Researcher: The target is a bacterial four helix bundle protein: MSVKKDKQVRHFTDLVVWKKAHNLFVDIFKKTGDLPRQIGVNTIVDQILRSCGSISANIAEGFNTRTTKHYIHYLDTALNSASETENWLYKIKDCNLLANNIVIPWLDVCSEIEKMLQKMIQNLSKKLTTNH

The starting minibinder is: EEVRDGDEVTLDADEDEDAERELRVRDDDGRRGRLIVAYDPREDELSAAYIDEDGRRAKVQVMRFPDDPGRLFVLVFEEDGVSFSAIVEIRR

Modelled complex:
Amino acid sequence: MSVKKDKQVRHFTDLVVWKKAHNLFVDIFKKTGDLPRQIGVNTIVDQILRSCGSISANIAEGFNTRTTKHYIHYLDTALNSASETENWLYKIKDCNLLANNIVIPWLDVCSEIEKMLQKMIQNLSKKLTTNH
Amino acid sequence: EEVRDGDEVTLDADEDEDAERELRVRDDDGRRGRLIVAYDPREDELSAAYIDEDGRRAKVQVMRFPDDPGRLFVLVFEEDGVSFSAIVEIRR
């Protein structure tokens, strides 16, 4: 039986890492919408939506860049944004703003995104450095 | 000869004919698999499949290097993220 093959990714919305970052943003947006309007809560929600939105935004922008060096830069920026999102998730968790059964899966998705970005950067970097 | 995580492999392509190569793979956990890469010169399109040691097909993504149209990288996804990767160079 012949094996069906996966074709080259042609749009950033088909990237697994973009989908995970996008879906993380959507879920955080939906589940933080009913939190109390307090200065500390507002700050955390504003910051996590900004940092999480930056993950997928930088992945999307890097996808169509002209050079491998620029692509690595955008992916590295997305990786930094994923780390920042992870930091804000710990604040949501430890300030008890949402239950652990909501936040822990978000932390797991952040970790998956970080690992995927690291692998992509590693592969792209091998062409650039040629340190052999 | 086995391909390991992060290795570069070549796919020799004739401009008029589809090319395909099946590669034996060993990941960092010592698991074996098969990476199948194929190139369609009419569409200028690389495609890939990965079959694990249990005979199951994993999800694969093929992505380009922006300033090197003859080079692509392949990521293999399993339950806990990216389990294997390779760089494929298309040569004439």

Modeller: All structures and binding effects here are inferred by computation, not observed.

Researcher: Should Leu75 to Val, in the binder's sixth strand, be considered a gain-of-binding mutation?

Modeller: No, it is predicted to lose binding. Leucine rests against the target's Met120, which the shorter valine apparently cannot reach. The pose shifts, and binder Leu46 loses its backbone hydrogen bond with target Gln8.

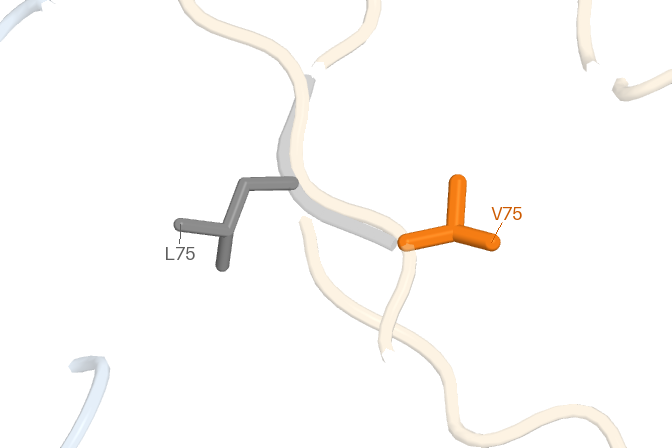
Leu75 to Val, with the old side chain in gray overlaid on the new pose, the new one in orange, and no target residue (blue in close-ups) near enough to draw. The close-ups each come from a single predicted structure, whose polar contacts are dashed; some don't hold up in repeat predictions, and the text doesn't count them.

Researcher: Is binding lost with Glu20 to Asp plus Ser47 to Gln, in strands two and four?

Modeller: Yes, predicted binding declines. Asp20 keeps the salt bridge to target Lys5, and Gln47 still lies against target Lys5 and Lys7. Next door, though, the backbone bond between binder Leu46 and target Gln8 disappears. Either mutation could be responsible.

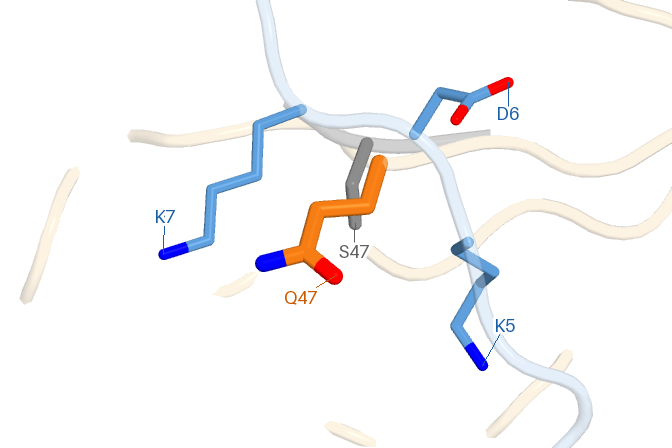
Ser47 to Gln, with target Lys5, Asp6 and Lys7.

Researcher: Assess whether Met63 to Ile, in strand five, damages binding to the target.

Modeller: It doesn't; modelled binding improves, and this mutant becomes the incumbent. Methionine touches target Val9 and Leu15, isoleucine only Leu15, so contacts don't explain the gain. A beta-branched residue may steady the strand.

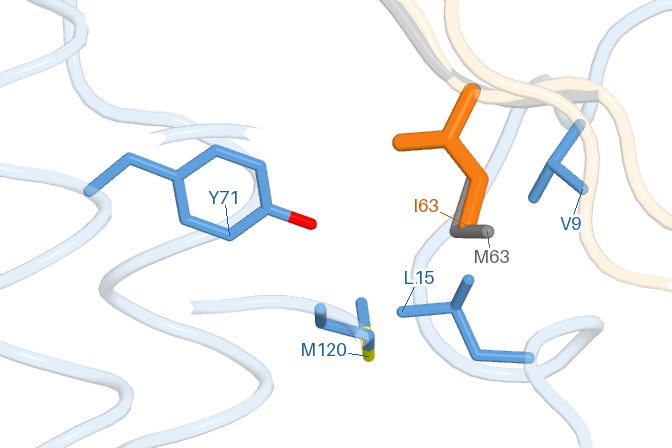
Met63 to Ile, with target Val9, Leu15, Tyr71 and Met120.

Researcher: Does Glu45 to Gln, in strand four, gain binding?

Modeller: No, the prediction is neutral, so Glu45 stays. The salt bridge to target Arg10 becomes a hydrogen bond, and contact with target Lys7 persists. An uncharged polar partner seems sufficient.

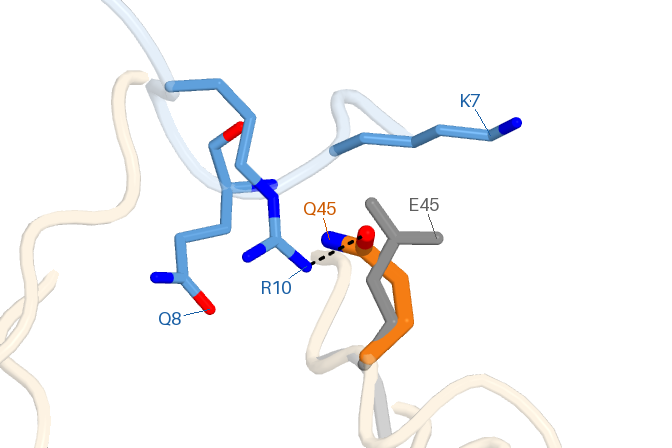
Glu45 to Gln, with target Lys7, Gln8 and Arg10.

Researcher: Is binding lost with Glu20 to Ser plus Ala86 to Ile, the latter in strand seven?

Modeller: Yes, computed binding falls sharply. Serine gives up the salt bridge to target Lys5. Ala86 only grazes target Asn123, and isoleucine finds no lasting partner. Elsewhere, binder Pro66 slips off target Thr67 and Thr68. This pair can't tell us which mutation costs more.

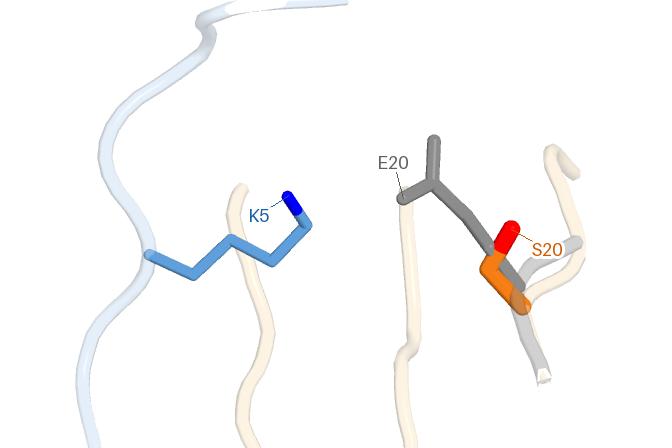
Glu20 to Ser, with target Lys5.

Researcher: Assess whether Pro66 to Tyr, in a loop, plus Ser85 to Gly, in strand seven, damages binding.

Modeller: They do; predicted binding suffers badly. Proline nestles against the target's Thr65, Arg66, Thr67, Thr68 and Tyr71, while tyrosine retains only Arg66. Glycine lacks serine's hydroxyl, and both the hydrogen bond to target Asn123 and the contact with target Lys119 go. Either loss could matter.

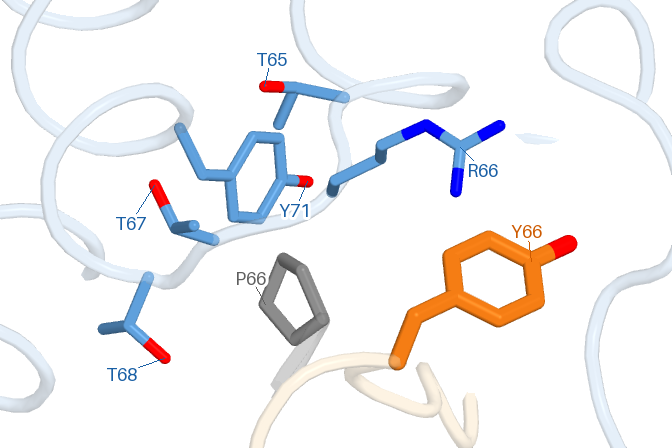
Pro66 to Tyr, with target Thr65 through Thr68 and Tyr71.

Researcher: Is Phe77 to Tyr, in strand six, a gain-of-binding mutation?

Modeller: No, modelled binding is about the same, and Phe77 stays. Either ring sits against target Val16 and Met116, so the hydroxyl seems tolerated without adding anything.

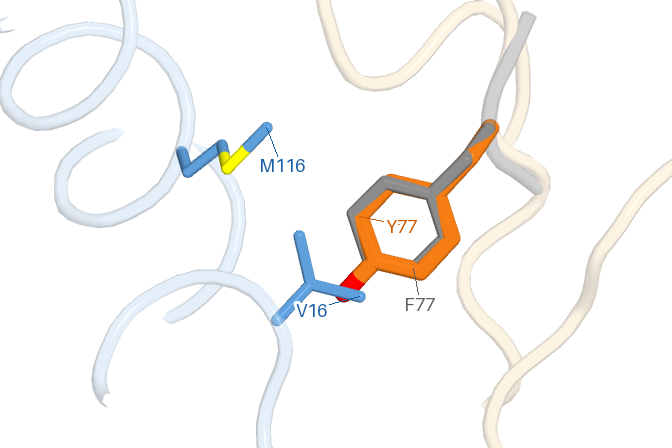
Phe77 to Tyr, with target Val16 and Met116.

Researcher: Is binding lost with Val82 to Ile, in the loop before strand seven?

Modeller: Yes, it is expected to decline. In the incumbent, valine touches target Lys119, and isoleucine reaches Met116 and Met120 too. But binder Gly6 loses its backbone hydrogen bond to target Lys126, and binder Pro66 leaves target Thr67 and Thr68. The added bulk may nudge the binder out of position.

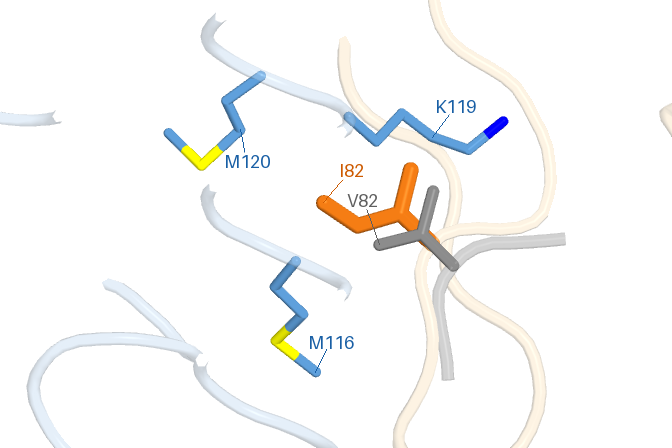
Val82 to Ile, with target Met116, Lys119 and Met120.

Researcher: Assess whether Glu20 to Tyr damages binding.

Modeller: It doesn't; predicted binding is stable, and the incumbent stands. The salt bridge to target Lys5 vanishes, while binder Glu45 and Arg64 pick up contacts with target Gln8. The bridge looks dispensable, which casts suspicion on Ile86 in the earlier pair, though serine is untested alone.

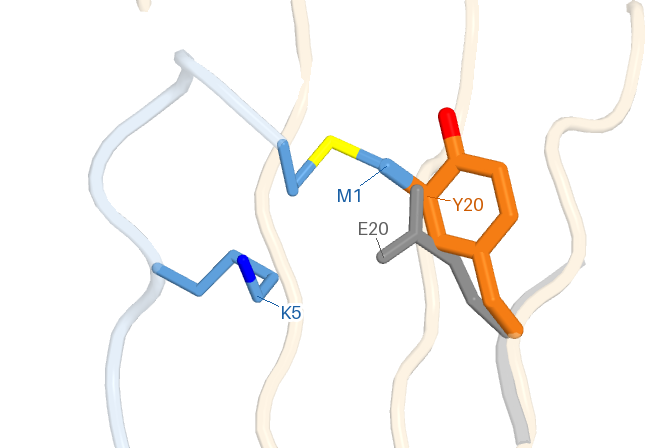
Glu20 to Tyr, with target Met1 and Lys5.

Researcher: Should Ala48 to Ser, in strand four, be considered a gain-of-binding mutation?

Modeller: No, it loses binding in the predictions. Both residues make the same backbone hydrogen bond with target Asp6, so contacts leave this unexplained. Perhaps a polar hydroxyl suits the spot less than a plain methyl.

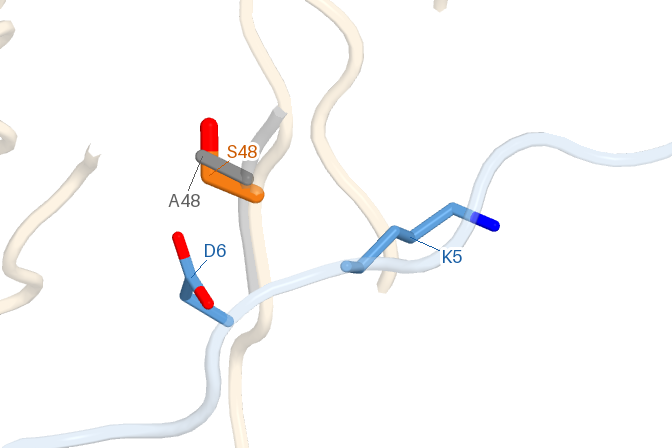
Ala48 to Ser, with target Lys5 and Asp6.

Researcher: Is binding lost with Ser47 to Arg plus Phe77 to Tyr?

Modeller: Yes, computed binding declines. Tyr77 keeps its contacts and is neutral alone, which points to Arg47. Where serine touches target Lys5, arginine extends along Lys5, Asp6 and Lys7, bringing positive charge near Lys7. As in the Gln47 mutant, binder Leu46 loses its backbone bond with target Gln8. Long side chains may disturb that pairing, with repulsion a possible extra cost here.

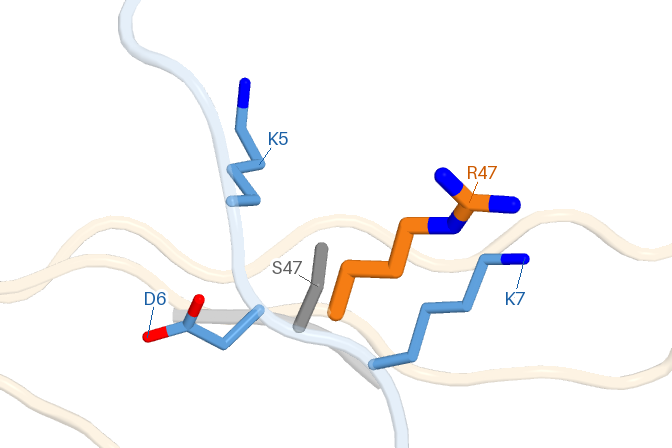
Ser47 to Arg, with target Lys5, Asp6 and Lys7.

Researcher: Assess whether Pro66 to Glu plus Phe73 to Asp, in strand six, damages binding.

Modeller: They do; modelled binding drops steeply. Glu66 trades proline's broad fit for a salt bridge to target Arg66. Asp73 abandons the ring's packing against target Met120, Asn123 and Leu124, and merely brushes Lys127. Charges seem poor substitutes for this packing, though the two effects can't be separated.

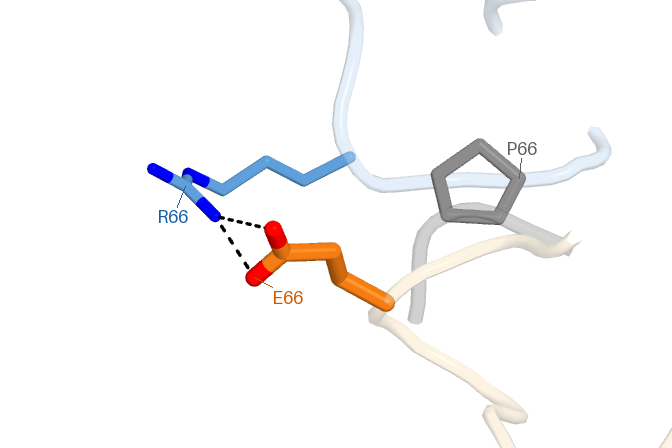
Pro66 to Glu, with target Arg66 and the old binder overlaid on the new pose.

Researcher: Do Leu72 to Gly and Ile87 to Pro, in strands six and seven, gain binding together?

Modeller: Yes, a gain is predicted, and both join Ile63 in the new incumbent. Glycine gives up leucine's contact with target Gln8, and binder Arg64 now packs against and hydrogen-bonds to that glutamine, perhaps using the freed space. Pro87 touches target Lys126 as isoleucine does. Neither mutation can take sole credit.

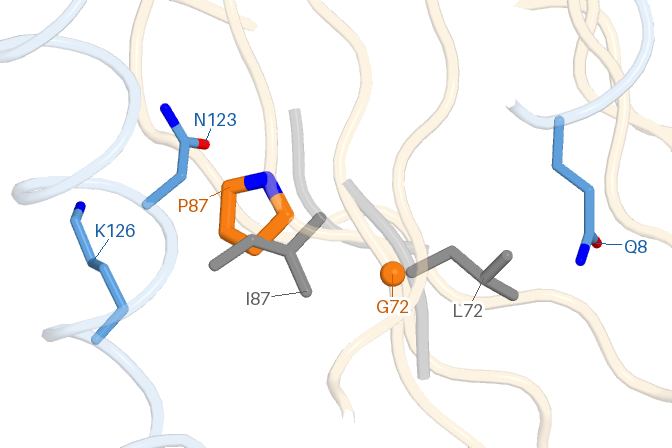
Ile87 to Pro and Leu72 to Gly, with target Gln8, Asn123 and Lys126.

Researcher: Is binding lost with Arg57 to Met, in the loop before strand five?

Modeller: Yes, predicted binding falls a long way. Arginine lies against target Lys4 and hydrogen-bonds to its backbone. Methionine has no side-chain donor and touches target Val3 instead. Binder Val60 also loses its backbone hydrogen bond to target Asp6, suggesting that arginine helps pin this target loop.

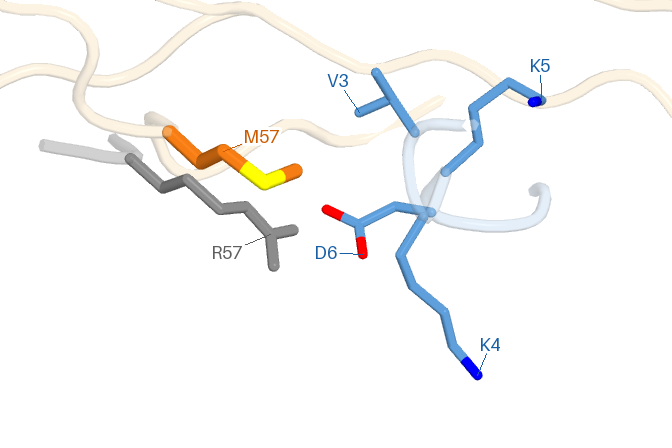
Arg57 to Met, with target Val3, Lys4, Lys5 and Asp6.

Researcher: Assess whether Phe73 to Leu damages binding.

Modeller: It does; computed binding suffers severely. Leucine keeps target Leu124 but misses Met120 and Asn123, and binder Pro66 loses much of its seat on the target. Together with the Asp73 mutant, this suggests the helix surface needs the ring's breadth as well as its hydrophobicity.

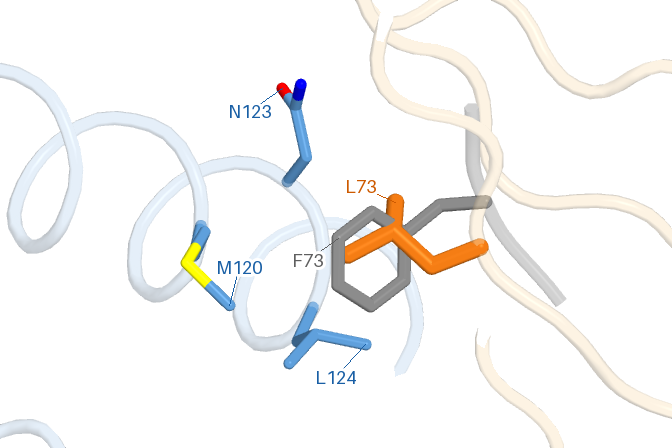
Phe73 to Leu, with target Met120, Asn123 and Leu124.

Researcher: Should Pro66 to Ile be considered a gain-of-binding mutation?

Modeller: No, the predicted loss is large. Proline's fit against target Thr65 through Thr68 and Tyr71 dwindles to a glancing touch on Arg66. The tyrosine and glutamate mutants lose that fit too, but here the mutation is isolated. Proline's compact, rigid ring probably shapes the binder loop to match the target.

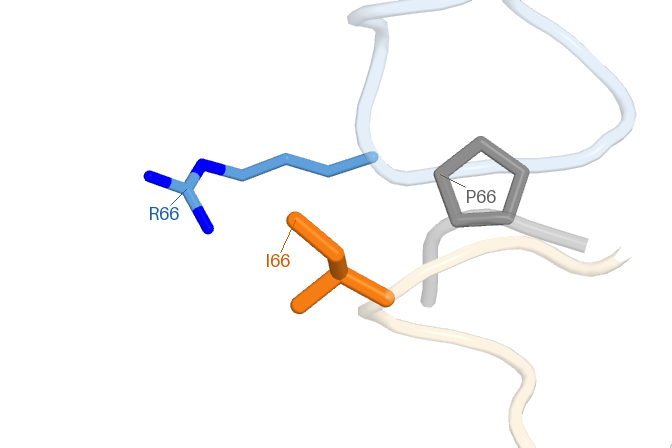
Pro66 to Ile, with target Arg66 and the old binder overlaid on the new pose.

Researcher: Which design is best overall?

Modeller: The incumbent carrying Met63 to Ile, Leu72 to Gly and Ile87 to Pro. It is predicted to bind far better than the start, with a confidently modelled interface: EEVRDGDEVTLDADEDEDAERELRVRDDDGRRGRLIVAYDPREDELSAAYIDEDGRRAKVQVIRFPDDPGRGFVLVFEEDGVSFSAPVEIRR

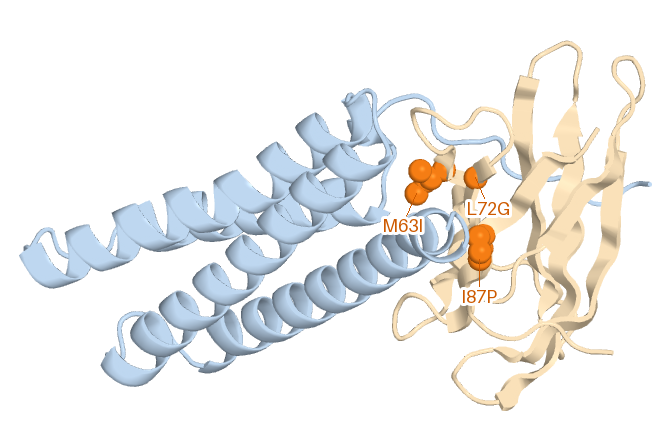
The final complex, with the target pale blue, the binder pale orange and side chains that differ from the start as orange spheres.

Researcher: What does this target want from a binder?

Modeller: The predictions favor backbone hydrogen bonds from binder Leu46, Ala48, Val60 and Val62 to the target loop from Asp6 to Val9, with Arg57 holding target Lys4. They also favor small residues at binder positions 47 and 48, isoleucine at 63 against target Leu15, and Gly72 with Pro87 as a pair.

Binder Pro66 fits the target around Thr65 to Tyr71. Against the target's helices, the favored binder side chains are phenylalanine at 73, leucine at 75, an aromatic ring at 77 and valine at 82. The charges at binder positions 20 and 45 appear negotiable.

The predictions argue against replacing binder Pro66 or Arg57, shrinking 73 or 75, enlarging 82, putting serine at 48, or placing a long, positive side chain at 47.